# Design review: a nanobody against a Pseudonocardiaceae sensory transduction regulator

The target was a sensory transduction regulator from Pseudonocardiaceae.

Target sequence, possibly a single domain: MNTEAADTAELLSRAREALETYLEVHVDDDGALTFSHNGVPCVIQSTQLAEGLTVLSLTCVVGWDLPDDPAFAAKAAERAGQGLFGTLGVQHAERGLDLTLRYAFPAQGLEISALGTLLMLVVSTASQLRAELT

Starting nanobody, numbered sequentially rather than by an antibody scheme: QVQLQESGGGLVQPGGSLRLSCAASGSDSRLYIMGWYRQAPGKQREQVATITRSGGTEYADSVKGRFTISRDNAKNTVYLQMNSLKPEDTAVYYCNALYTSSSGEVVLSWGQGTQVTVSS

The two are predicted to dock like this:
């Protein structure tokens, strides 16, 4: 097993262990962690960006079919500026705007409890953003 | 780009059953999560059920015990078995799928919807 595969598998295993105290987490056969929380579909992936730099990447799809107008985009941008953990993105889709919350970070060496706290902060923020903006 | 096509909607009496199907095509991407959402007139689109590739499910409280989601990964198809249907289940039902696009972005795609009407 090469170093990249071992490092990403290790981080995903630790993320799974950390999250399983809070919610049911499922493992895809490519190793990604998948779950839905309060109607928000989420996936956690791991990527090695360089030797010694392996990151976890959490994506939550917060909203869809939102008004495709400048006033809404401005509202979303202002709300994004108030966030602590995660990048709120606005993307054009077939029927309007989609909202995503994305957070990527180097997670090697984090204690399981700290990792779980951080991941749940993002997941909870995604649920809150859905309630506020959709 | 993933394309989703729902089928199986229709008119049914209260207490009846329907089975919805949704086939995904046009993708060599892994479909991490597939789901069913519904939208009644004047209301927001709400989750009904979701299912991961490994079979993990989440249901809305209003449908627990009456609806069952399943998927066939070989056919990239998700199903919704709806039993004990009530008038409040009347809505357009939308299928979705969460996947990584060819550009590397995590994307949620939607079908066009299928009408389910429950009336006496």
């Amino acid at each position: 097993m090469n170093t990249e595969a071992a490092d990403t598998a290790e981080l995903l295993s630790r993320a799974r262990e950390a999250l399983e105290t809070y919610l049911e987490v499922h493992v895809d056969d490519d190793g990604a962690l998948t779950f839905s929380h309060n109607g928000v579909p989420c996936v956690i992936q791991s990527t090695q960006l360089a030797e010694g730099l392996t990151v976890l990447s959490l994506t939550c799809v917060v909203g869809w079919d939102l008004p495709d107008d400048p006033a809404f985009a401005a509202k979303a941008a202002e709300r994004a500026g108030q966030g602590l953990f995660g990048t709120l993105g606005v993307q054009h889709a077939e029927r309007g705007l989609d909202l995503t919350l994305r957070y990527a970070f180097p997670a090697q060496g984090l204690e399981i409890s700290a990792l779980g706290t951080l991941l749940m902060l993002v997941v909870s923020t995604a649920s809150q953003l859905r309630a506020e903006l959709t | 780009q993933v394309q989703l096509q729902e089928s199986g909607g229709g008119l049914v009496q209260p207490g009846g059953s329907l089975r919805l199907s949704c086939a995904a095509s046009g993708s060599d991407s892994r479909l991490y999560i597939m789901g069913w959402y519904r939208q009644a007139p004047g209301k927001q689109r709400e989750q009904v059920a979701t299912i991961t590739r490994s079979g993990g499910t989440e249901y809305a409280d209003s449908v627990k015990g009456r609806f069952t989601i399943s998927r066939d990964n070989a056919k990239n198809t998700v199903y919704l078995q709806m039993n004990s249907l009530k008038p409040e289940d009347t809505a357009v039902y939308y299928c979705n799928a969460l996947y990584t696009s060819s550009s590397g972005e995590v994307v949620l795609s939607w079908g066009q919807g299928t009408q389910v009407t429950v009336s006496s």

All structures and binding outcomes here were computed, with no measurements behind them.

## CDR2 and CDR3 at the edges of the site

Think of the binder replacements G56H and E105D as a predicted downgrade to binding. In CDR2, H56 rested against target H26, which the glycine had only grazed. In CDR3, D105 formed a salt bridge with target R102, where E105 had held no steady contact. However, binder R30 lost its packing and salt bridge with target D28, and binder I33 left target F35. Those losses may have outweighed the gains, and the starting nanobody remained the current lead.

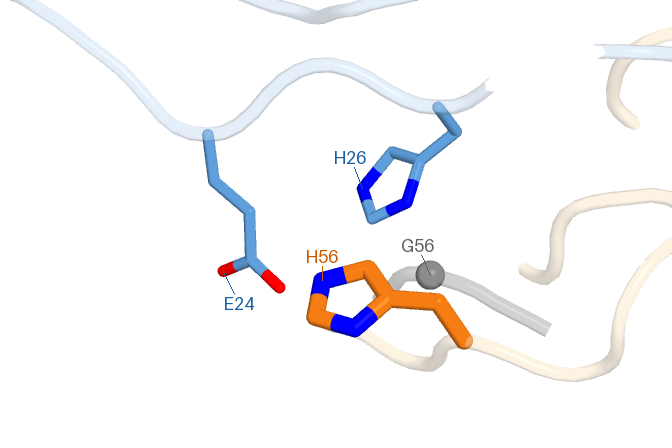
G56H beside target E24 and H26, with the old side chain in gray, the new one in orange and target residues in blue. Each close-up shows one of several predicted models, with close polar atoms joined by dashes; the discussion ignores those that don't recur across predictions.

## CDR3 on the patch around target V61

The design carrying L98I and L108Q was predicted to be a better binder than the current lead. Binder position 98 kept its contact with target P41 and shifted from target V43 to V61. Binder L108 had lain against target P41, V61 and W64, whereas Q108 kept V61 and reached target D98, donating a hydrogen bond.

Glutamine plausibly suited this boundary because its methylene groups can cover a nonpolar surface while its amide meets a carboxylate. Neither replacement was tested alone, and both were carried forward.

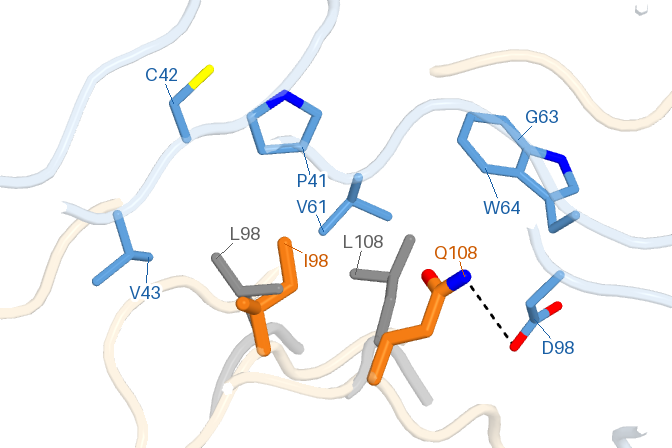
L98I and L108Q among target residues including P41, V43, V61, W64 and D98.

## The loops between target D28 and P41

When Y32I was modeled, the complex was strongly destabilized. In CDR1, Y32 had spread across target D28, D30, A32, T34 and V43, with hydrogen bonds to target D30 and Q45. Isoleucine retained only V43, and the salt bridge from binder R53 to target D28 also disappeared. A short, branched hydrocarbon apparently could not stand in for a broad ring tipped with a hydroxyl.

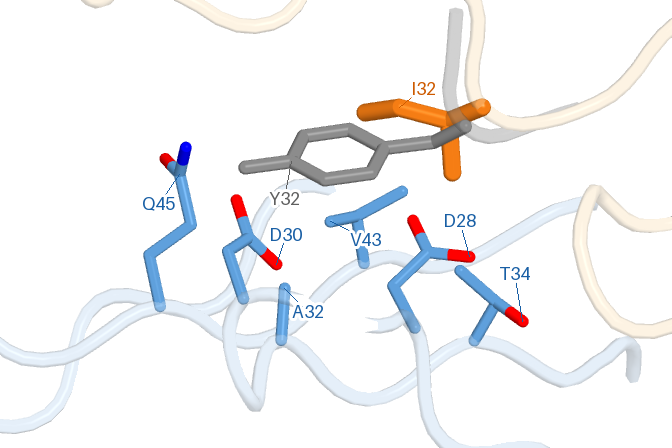
Y32I with target D28, D30, A32, T34, V43 and Q45.

With R53P and T100L, the binder fell far short of the current lead in predicted binding. Binder R53 had been salt-bridged to target D28, and binder T100 hydrogen-bonded to target Q45. The variant could not be placed reliably on the target, so its contacts were unknown. Neither new side chain could make those polar interactions, and proline may also have distorted CDR2.

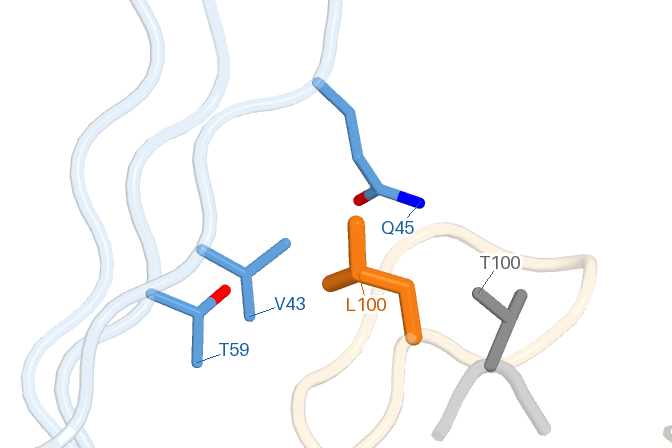
T100L near target V43, Q45 and T59, with the variant superimposed on the earlier design's pose.

S54Y with I98W amounted to a large downgrade in expected binding. Binder S54 had only skimmed target H26 and V27, while binder I98 had nestled against target P41 and V61. No dependable binding geometry emerged. Tryptophan may have been too bulky for that patch, although the tyrosine could also have contributed.

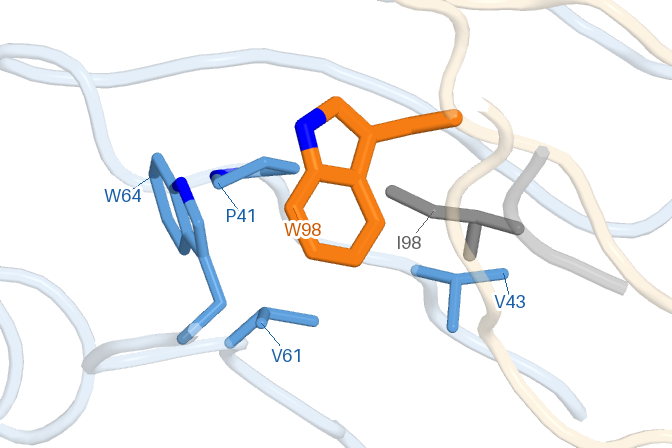
I98W with target P41, V43, V61 and W64.

The Y32A design was computed to bind worse than the current lead. Alanine made only glancing contact with target D28, T34 and V43, giving up the tyrosine's packing and hydrogen bonds. Binder R53 again lost its salt bridge to target D28, suggesting that Y32 helped organize its surroundings. The contacts did not explain why alanine cost less than isoleucine.

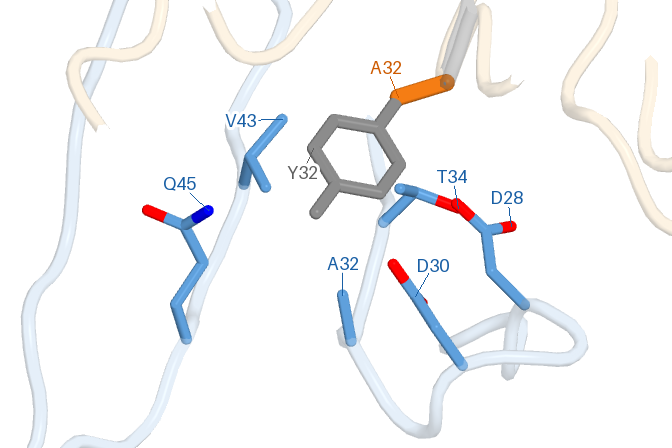
Y32A with target D28, D30, A32, T34, V43 and Q45.

## CDR2 near target H26 and CDR3 near target V61

Modeling T52L together with Q108N destabilized the complex. Binder T52 had leaned on target H26, and leucine extended that contact to target T34 and F35. Binder N108, one methylene shorter than glutamine, scarcely reached target V61 and D98 and lost the hydrogen bond to D98. Lost reach was a plausible cause, but the design did not separate the two replacements.

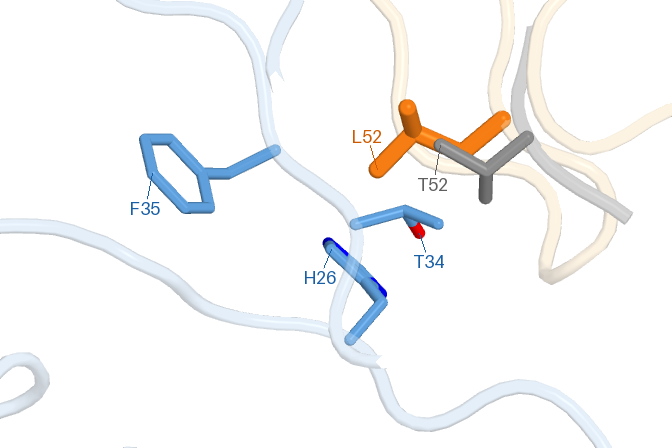
T52L beside target H26, T34 and F35.

The binder carrying G56L and I98Y underperformed the current lead by a wide margin in predicted binding. Binder G56 had sat at the fringe of target H26, and binder I98 against target P41 and V61, but the variant's placement was too uncertain to give new contacts. As with I98W, a large aromatic at position 98 accompanied a large loss. That pointed to crowding, though each case included another replacement.

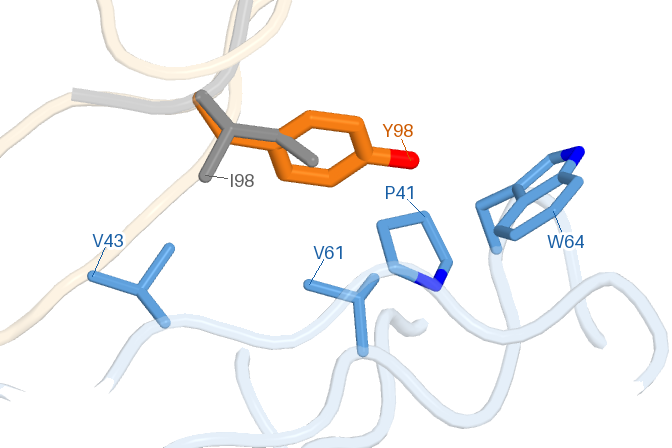
I98Y with target P41, V43, V61 and W64.

## The acidic loop, target H26 and the CDR3 rim

Think of R30Q with V107L as roughly neutral for predicted binding. Binder R30 had formed salt bridges with target D28, D29 and D30, while Q30 hydrogen-bonded to D28 and lay against D30. Binder position 107 only brushed target R102 with either side chain. New contacts elsewhere, including a salt bridge from binder E105 to target R102, may have offset the lost charge. Neither replacement was adopted from this design.

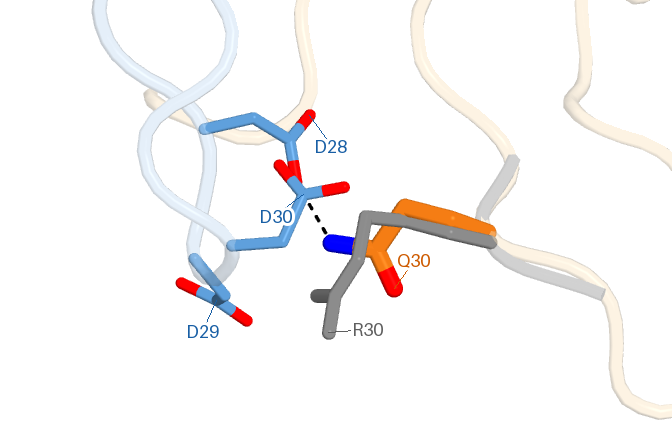
R30Q beside target D28, D29 and D30.

The design with G56N and G104A was predicted to bind about as well as the current lead. Binder N56 gained packing and a hydrogen bond with target H26, while binder A104, like the glycine, hardly met target Q45. Hydrogen bonds from binder T100 to target Q45 and binder Q108 to target D98 were lost, perhaps canceling the gain. Both glycines stayed.

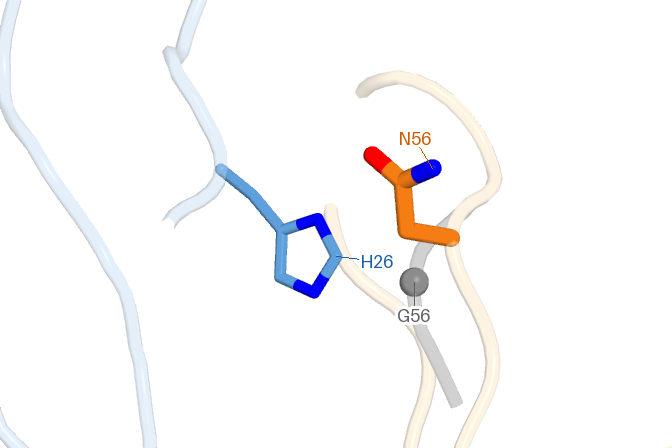
G56N beside target H26.

When S54D was modeled, the complex was stabilized. Serine had made only marginal contact with target H26 and V27, whereas aspartate settled against H26 and hydrogen-bonded to it. A carboxylate is a good acceptor for a histidine NH, which probably explained the benefit. The gain came despite the loss of the hydrogen bond from binder T100 to target Q45, and S54D joined the current lead.

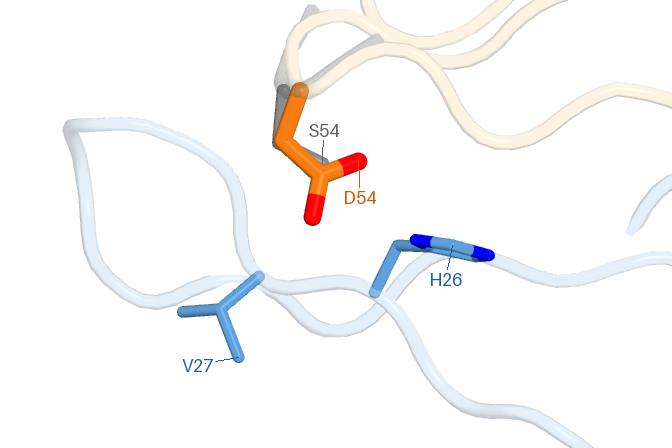
S54D beside target H26 and V27.

Carrying T100S and V107L, the binder outperformed the current lead in computed binding. Before and after, binder position 100 only grazed target Q45 and position 107 only grazed target R102, so their own contacts offered no explanation. Elsewhere, binder R53 gained contact with target D29, the binder G104 backbone bonded to target Q45, and binder Q108 bonded to the backbone of target G63. Binder I33 left target P41.

A small resettling of the loops may have been responsible, although the R53 and G104 contacts had also appeared in the neutral design with R30Q and V107L. Both T100S and V107L were carried forward.

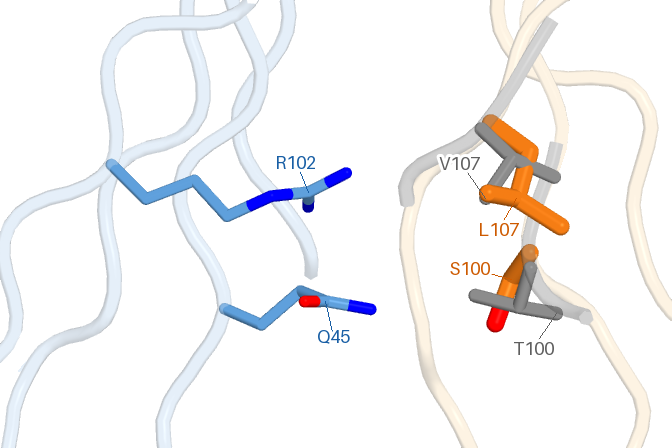
T100S and V107L with target Q45 and R102.

D54V combined with L107Y was a downgrade to predicted binding. Binder V54 still touched target H26 but could not hydrogen-bond to it, and binder R53 lost contact with target D29. Binder Y107 engaged target R102 no more than leucine had. The result was consistent with a useful hydrogen bond at position 54, though a cost from the tyrosine could not be excluded.

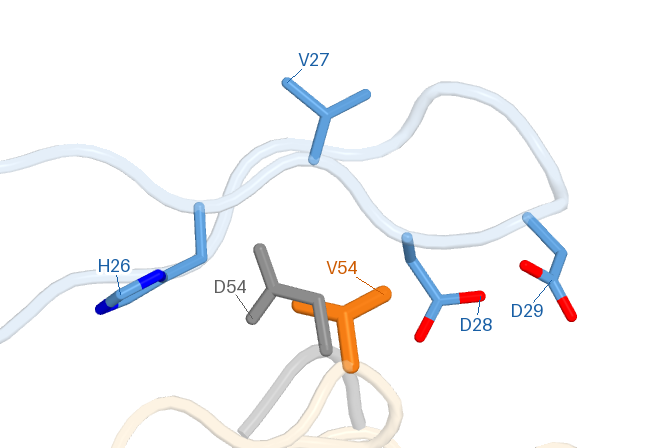
D54V with target H26, V27, D28 and D29.

## CDR1 and CDR2 along the strands bearing target H26 and T34

The design with Y32L and D54Q was predicted to be a far worse binder than the current lead. Binder L32 kept contact with target D28 and V43 but lost the rest of the tyrosine's footprint, including its hydrogen bonds. Binder Q54 left target H26 for target V27, bonding to its backbone. The earlier single replacements at position 32 made Y32L the likelier main cause.

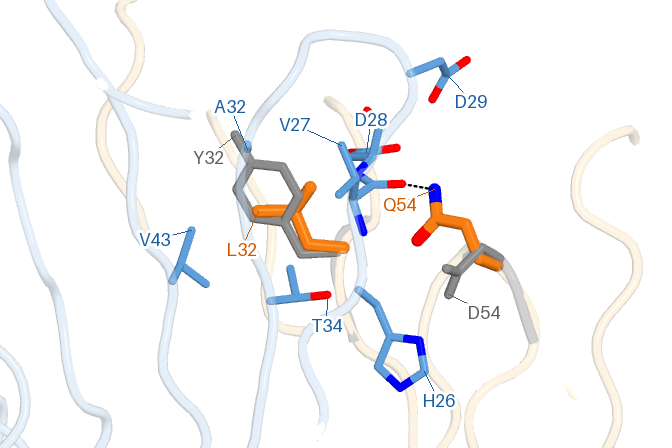
Y32L and D54Q among target residues including H26, V27, D28, T34 and V43.

When T52V was modeled, the stability of the complex was essentially unaffected. Valine rested on target H26 as the similarly shaped threonine had, and binder I33 regained contact with target P41. The hydroxyl at position 52 therefore appeared dispensable, but the current lead kept its threonine.

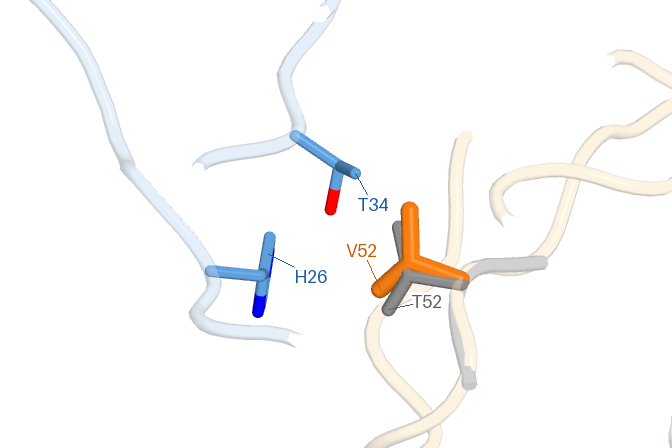
T52V beside target H26 and T34.

## The whole interface

The best design carried S54D, L98I, T100S, V107L and L108Q. It was predicted to bind far better than the starting nanobody, and its interface was modeled with confidence.

Best design: QVQLQESGGGLVQPGGSLRLSCAASGSDSRLYIMGWYRQAPGKQREQVATITRDGGTEYADSVKGRFTISRDNAKNTVYLQMNSLKPEDTAVYYCNAIYSSSSGEVLQSWGQGTQVTVSS

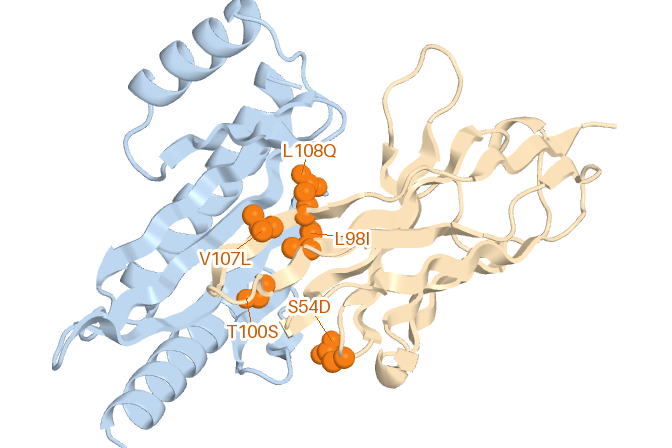
The whole final complex, with the target in pale blue, the binder in pale orange and side chains that differ from the start as orange spheres.

The predictions most clearly favored tyrosine at binder position 32, covering the target surface from D28 to V43 and bonding to target D30 and Q45. They also favored aspartate at 54 as a partner for target H26. Binder R30 and R53 complemented the acidic target stretch from D28 to D30, although glutamine at 30 was tolerated alongside V107L.

In CDR3, the favored combination was a compact hydrophobic residue at 98 against target P41 and V61, with a glutamine at 108 long enough to reach target V61, G63 and D98. Binder S100 and L107 were favored as a pair, without a clear direct role. Binder V106 on target V43 and T59, binder E105 on target R102, and framework Y37, W110 and R45 around target W64 and D65 also formed part of the interface, though none was tested alone.

The predictions argued against aliphatic replacements for binder Y32. On the weaker evidence of paired replacements, they also disfavored large aromatics at 98, proline at 53 with leucine at 100, a shorter amide at 108, and giving up the hydrogen bond from 54 to target H26.